# Changing a nanobody's interface with KhpA

The target is the RNA-binding protein KhpA: MKELVEYIAKSIVDHPEEVSVSEVEGKKAMVLELKVHPDDMGKVIGKQGRIAKSIRTVVSAAAIRENKRVMVEIVQ

The starting binder is a nanobody of 123 residues: QVQLVESGGGLVQAGGSLRLSCAASGATSGIDAMTWFRQAPGKEREFVAAVFLGLGKATYLPSVKGRFTISRDNAKNTVYLQMSSLKPEDTAVYYCGGNAYSDSSSEDSKFYWGQGTQVTVSS

The two are predicted to dock like this:
Amino acid sequence: MKELVEYIAKSIVDHPEEVSVSEVEGKKAMVLELKVHPDDMGKVIGKQGRIAKSIRTVVSAAAIRENKRVMVEIVQ
Amino acid sequence: QVQLVESGGGLVQAGGSLRLSCAASGATSGIDAMTWFRQAPGKEREFVAAVFLGLGKATYLPSVKGRFTISRDNAKNTVYLQMSSLKPEDTAVYYCGGNAYSDSSSEDSKFYWGQGTQVTVSS
């Protein structure tokens, strides 16, 4: 799951070398914390947050097929 | 409700090309992302490509970038995966997936899967 988030983010942003994903164990699920260059935050979030929501949905769909609960959080 | 139907899979020799199609029907106006995944025998389903419709950007698994192209025909509600320079390691069942928001809430979405289409690349 971590690599999937990286692939998606790197193809969207202008600074792919600044993309990193960290795994953090949460209360109900594994949390994938996505960091991007500050200038790329708007691209990853998108208008009304729709890009971020789409990324979360794609990743969650893959995780459900593996019987895993995963959440993606975009951090600064 | 959204239904996704894949077609275009088959047997092809290494170095060959195939174009997969994914036809979407039903409540398609809420679709905001279309994807391709694949699953080889004994392996987990892996991401291959996606197009985010609001952004118009395509994303690829690095091992297929430059060989595979995802595209959309908006008039037909159809997404394509053009595969070229195929390798035996591309052998898998390819699944179309789509994220669609419900018409009752812009924050509720569902991810839909197609049935899968087999791609076999012989050496």

The site lies on KhpA's helices. Leu4, Ile8, Ile12, Ile51, Ile55, Val58, Ala61 and Ala62 provide a hydrophobic surface. Ser11, Ser54 and Thr57 offer hydrogen bonds, while Arg50 and Lys53 add positive charge. The nanobody meets this site with its framework and all three binding loops, CDR1, CDR2 and CDR3.

Every structure and binding outcome here comes from computation, and none is measured. Numbering is sequential along each chain and follows no antibody scheme. All changes are in the binder, and each mutant is compared with the working design, the best so far.

## Y101W + S106K

In CDR3, Tyr101 rests against target Arg50 and Lys53, while Ser106 grazes Arg50. The changes are predicted to leave the binder about as sticky as before, and are not kept. Trp101 holds the same partners and Lys106 only brushes target Lys53, so the larger ring seems to add little.

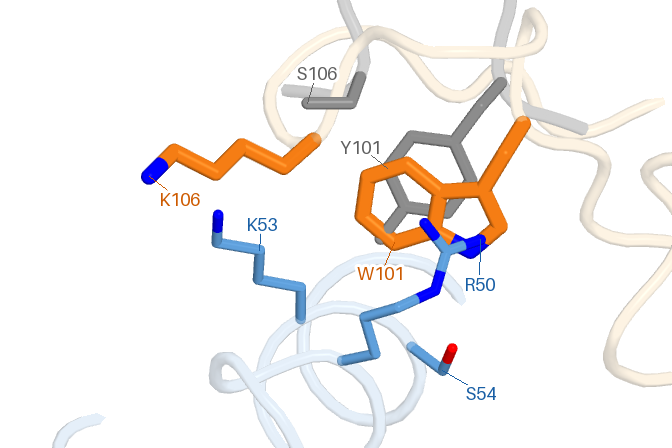
Y101W + S106K beside target Arg50, Lys53 and Ser54, with old side chains gray, new ones orange and target residues blue. Dashes in these pictures mark polar contacts in a single prediction; the text follows the consensus of the predictions, so the two can differ.

## Y101R + F111A

This mutant replaces two CDR3 rings: Tyr101, beside target Arg50 and Lys53, and Phe111, which covers target Thr57, Val58 and Ala61. The modelled interface is less stable, and the working design stands. The mutant cannot be placed reliably, but arginine might repel the basic patch, and alanine would cover less hydrophobic surface.

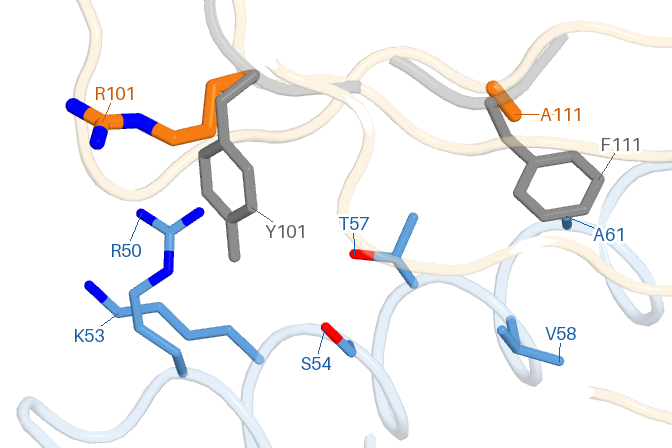
Y101R + F111A laid onto the working design's pose, near target Arg50, Lys53, Thr57, Val58 and Ala61.

## T35S + F52Y

Thr35 in CDR1 touches target Val58, and Phe52 in CDR2 sits against target Ile8, Ser54 and Ile55. The mutant shows a large predicted loss in affinity and is dropped. Its pose is uncertain. Tyrosine may push a hydroxyl among nonpolar side chains, while serine gives up a methyl group near Val58.

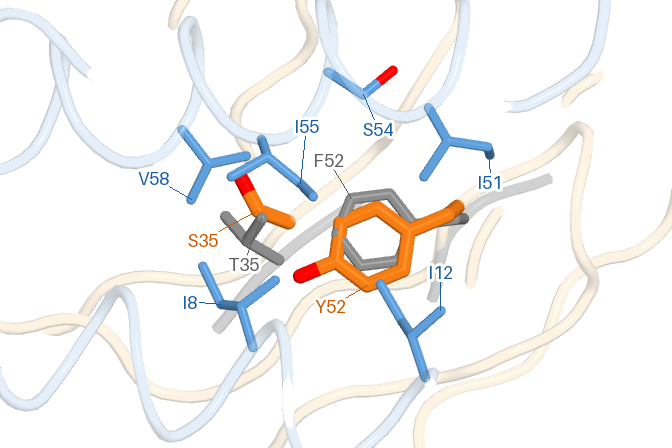
T35S + F52Y with target Ile8, Ser54, Ile55 and Val58.

## D32E + F52T + T59S

Besides Phe52, this mutant alters Asp32 in CDR1, hydrogen-bonded to target Ser54, and Thr59 in CDR2, which lies against target Tyr7 and Ile8 and bonds to Ser11. Interaction is predicted to be strongly disfavoured, so none is kept. No dependable structure emerges, though smaller side chains at 52 and 59 could both loosen packing around target Ile8.

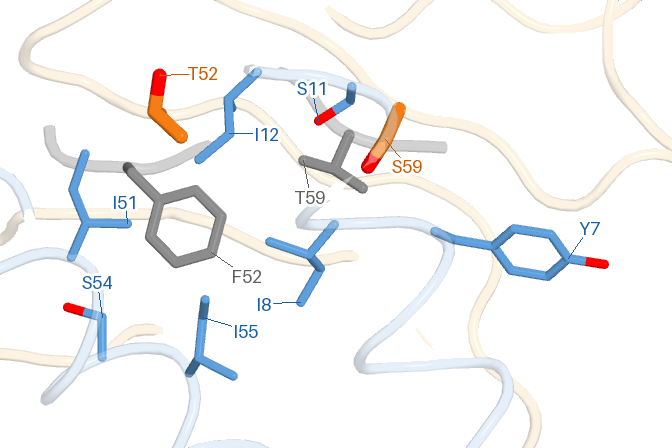
F52T + T59S with target Tyr7, Ile8, Ser11 and Ile55.

## S106G + D108P

In CDR3, Ser106 scarcely reaches target Arg50, and Asp108 has no lasting contact. The predicted outcome is essentially no change in affinity, and the working design stays. Neither new residue engages KhpA, which may explain the tolerance. Elsewhere, binder Asp32 trades its bond to target Ser54 for a salt bridge with Arg50, and binder Ser109 settles against target Thr57.

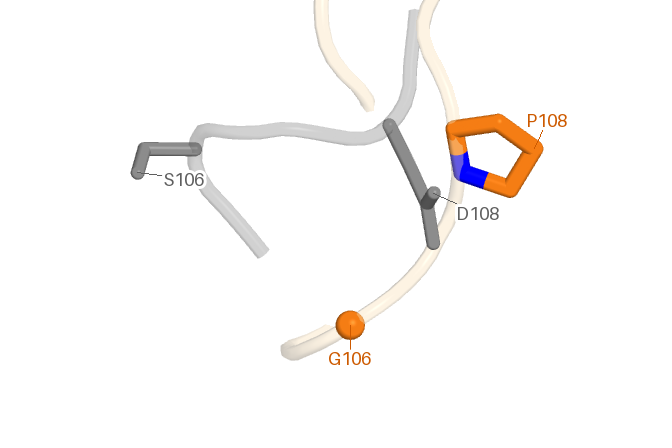
S106G + D108P with the old binder laid onto the new pose and no target residue close enough to draw.

## D32H + F52N

Binder Asp32 bonds to target Ser54, which the Phe52 ring also touches, along with Ile8 and Ile55. The changes render the binder far less sticky in the prediction and are discarded. With no trustworthy pose, one can only infer that small, polar asparagine is a poor substitute for a ring among isoleucines. Histidine may also contribute.

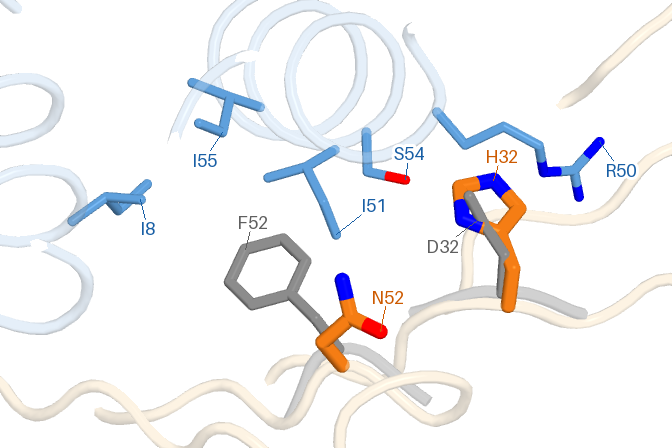
D32H + F52N laid onto the working design's pose, near target Ile8, Arg50, Ser54 and Ile55.

## D32Y + F52I + A58G

The same two binder neighbours of target Ser54 change along with Ala58 in CDR2, which skims target Ser11. The interface is predicted to be much less stable, and the mutant is set aside without a clear pose. Isoleucine is hydrophobic, so position 52 may also need a flat ring, although a bulky Tyr32 or flexible Gly58 could be responsible.

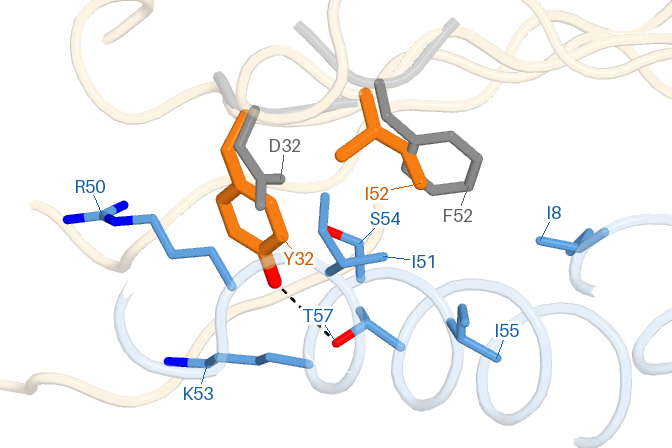
D32Y + F52I with target Ile8, Arg50, Ser54 and Ile55.

## N99L + S109T

Both CDR3 residues meet target Thr57, Asn99 by packing and Ser109 through a hydrogen bond. Predicted affinity is about level with the working design, which is retained. Leu99 adds contact with target Ser54, and Thr109 with Lys53. However, binder Phe52 loses target Ile55, and binder Asp32 switches from Ser54 to Arg50, so gains and losses may cancel.

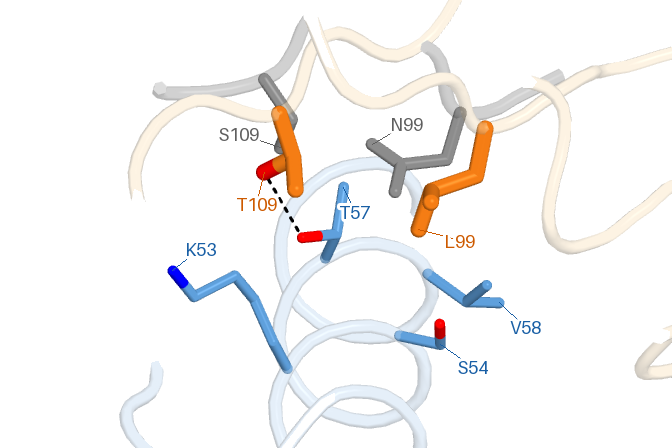
N99L + S109T with target Lys53, Ser54, Thr57 and Val58.

## D32S + L55M

Binder Asp32 bonds to target Ser54, and Leu55 in CDR2 leans on target Ile12 and Ile51. Interaction is expected to be largely unaffected, and neither change is adopted. Ser32 preserves the bond, Met55 covers both isoleucines, and binder Phe52 now reaches target Val58. Each replacement apparently does its predecessor's job.

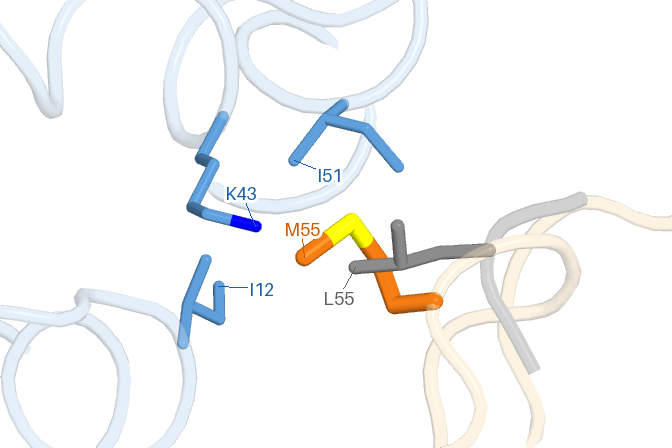
L55M with target Ile12, Lys43 and Ile51.

## F52Y + L55S + Y101H

Binder Phe52 and Leu55 cover the target's isoleucine cluster, while Tyr101 lies against target Arg50 and Lys53. The prediction is a large loss of affinity, so the working design stands. The new contacts are unresolved, but bringing two hydroxyls to a hydrophobic patch is a plausible cost.

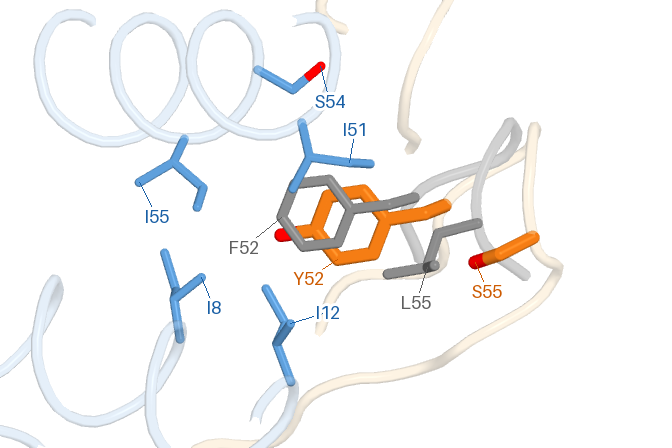
F52Y + L55S laid onto the working design's pose, near target Ile8, Ile12, Ile51 and Ile55.

## F52N + S106D

Binder Phe52 nestles against target Ile8, Ser54 and Ile55, whereas Ser106 hardly meets target Arg50. The binder is computed to be far less sticky, with no reliable pose, and the pair is dropped. Position 106 has tolerated lysine and glycine, so the missing ring is the likelier cause.

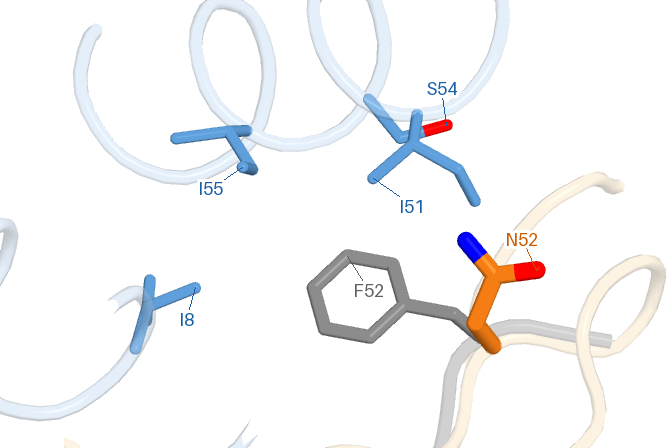
F52N laid onto the working design's pose, near target Ile8, Ile51, Ser54 and Ile55.

## L53F + S109P

Leu53 in CDR2 has no persistent target contact, and Ser109 in CDR3 bonds to target Thr57. The modelled interface is more stable, and this mutant becomes the working design. Pro109 replaces the hydrogen bond with packing against target Lys53 and Thr57, and may also stiffen the loop. Binder Phe53 stays out of steady contact, but an indirect contribution cannot be excluded.

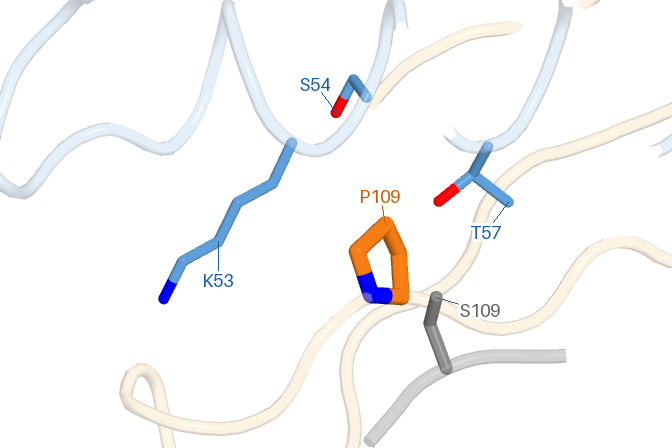
S109P with target Lys53, Ser54 and Thr57.

## A33V + D108E

Ala33 in CDR1 makes no lasting contact, while Asp108 in CDR3 now grazes target Lys53. The binder shows a predicted gain in affinity, and both changes are carried forward. Val33 reaches target Ser54 and Val58, plausibly filling a gap, whereas Glu108 remains marginal. Binder Asp32 exchanges its Ser54 bond for a salt bridge with target Arg50, and binder Tyr101 loses a hydrogen bond to that arginine's backbone.

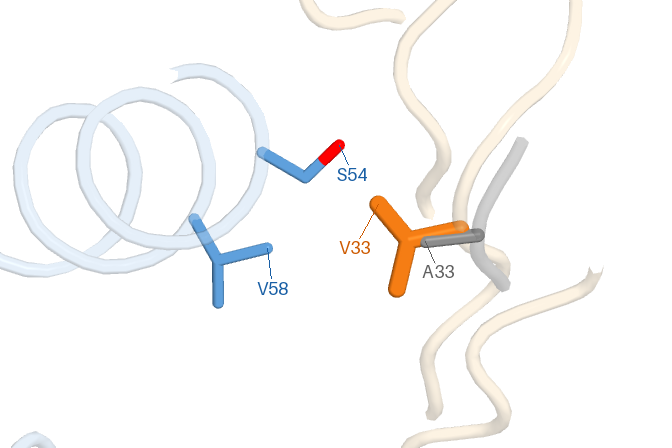
A33V with target Ser54 and Val58.

## N99D + S102E + E107S

In the working design's CDR3, Asn99 bonds to target Ser54 and touches Thr57, Ser102 has no steady partner, and Glu107 makes a backbone hydrogen bond with target Lys53. Interaction is predicted to be favoured, and all three changes join the working design. Asp99 and Ser107 keep those bonds, the Thr57 contact goes, and Glu102 gains none. The contacts do not explain the improvement, though extra negative charge may suit target Arg50 and Lys53.

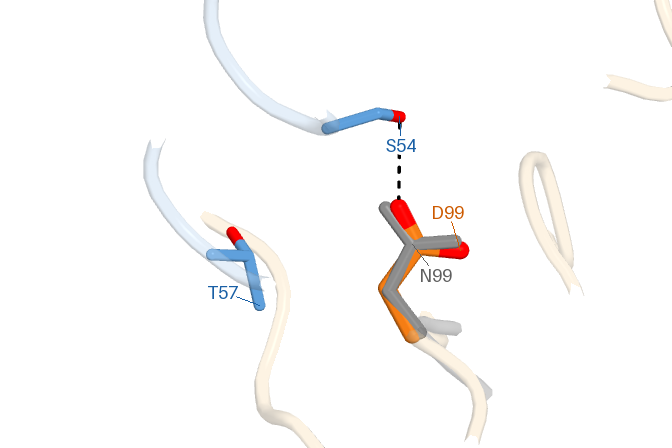
N99D with target Ser54 and Thr57.

## D99N + E102S + S107D

Binder Asp99, bonded to target Ser54, and the unengaged Glu102 revert, while Ser107, backbone-bonded to target Lys53, becomes acidic. The predicted outcome is a loss of affinity, and the mutant is not kept. Both bonds persist and Asn99 regains target Thr57. This near reversal fits the charge explanation without isolating any position.

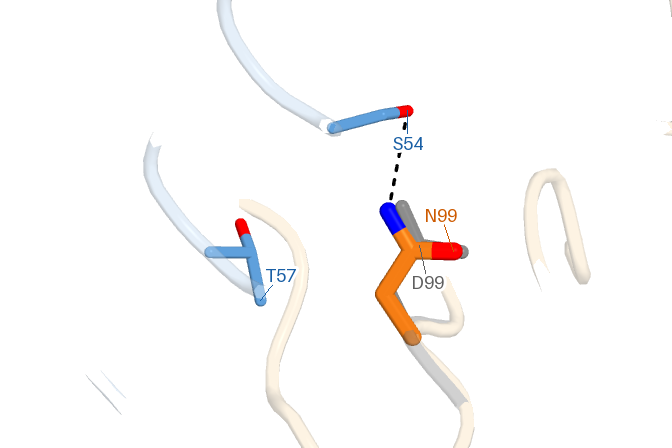
D99N with target Ser54 and Thr57.

## D32W + T35M

In CDR1, Asp32 pairs with target Arg50 and Thr35 touches target Val58. The changes make the binder far less sticky in the model and are rejected. Trp32 meets target Ile51 and bonds to Ser54, Met35 retains Val58, and binder Phe47 gains target Tyr7. Yet the salt bridge disappears, binder Val33 loses both partners, and binder Phe37 loses Val58. The larger side chains may crowd out their neighbours.

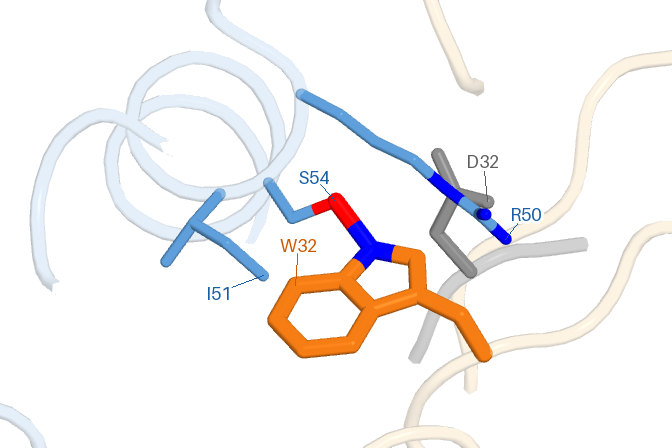
D32W with target Arg50, Ile51 and Ser54.

## A58W + Y101L

Binder Ala58 lightly touches target Ser11, and Tyr101 rests on target Arg50. The computed interface is much less stable, so the working design is unchanged. Trp58 still only skims Ser11, while Leu101 loses steady contact. Losing the ring against arginine is a likely cost, although tryptophan's bulk may also matter.

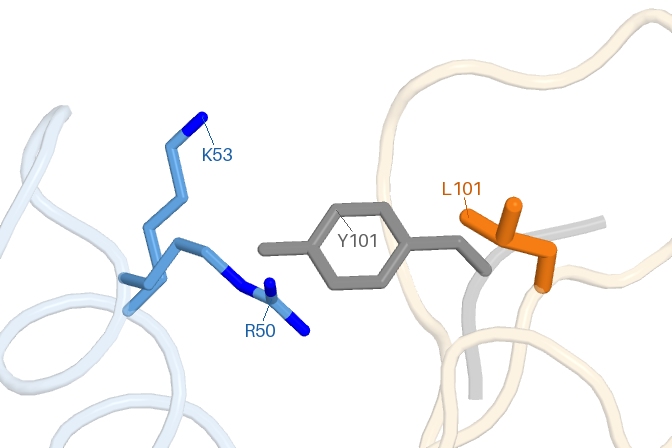
Y101L with target Arg50 and Lys53.

## A33V + L53F + N99D + S102E + E107S + D108E + S109P

The best design overall carries these seven changes: QVQLVESGGGLVQAGGSLRLSCAASGATSGIDVMTWFRQAPGKEREFVAAVFFGLGKATYLPSVKGRFTISRDNAKNTVYLQMSSLKPEDTAVYYCGGDAYEDSSSSEPKFYWGQGTQVTVSS

It is predicted to bind far better than the starting nanobody, with moderate confidence in the modelled interface.

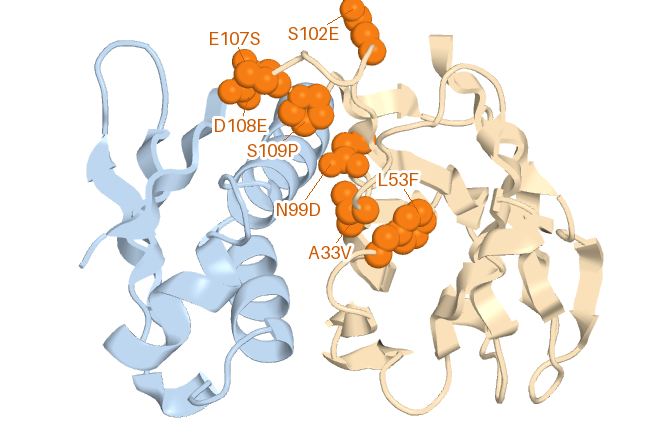
The final complex, with KhpA pale blue, the binder pale orange and side chains that differ from the start as orange spheres.

## What KhpA wants from a binder

The predictions favour close hydrophobic cover of the helices. Binder Phe52 and leucine or methionine at 55 meet the target's isoleucines, while binder Val33, Thr35, Phe37 and Phe111 surround target Val58. Pro109 sits against target Thr57, and framework Phe47 and Trp113 extend the cover to target Leu4 and Ala61, respectively.

Around this core, the favoured design has hydrogen bonds from Thr59 to target Ser11, from Asp99 to target Ser54, and through the backbone at 107 to target Lys53. Target Arg50 is met by binder Asp32 and an aromatic ring at 101, where tyrosine or tryptophan appears suitable. A somewhat more acidic CDR3 may help.

The predictions argue against replacing Phe52, putting polar groups on the isoleucine patch, enlarging positions 32 and 35 together, or removing the rings at 101 and 111. Because every mutant combines changes, each of these preferences remains an inference.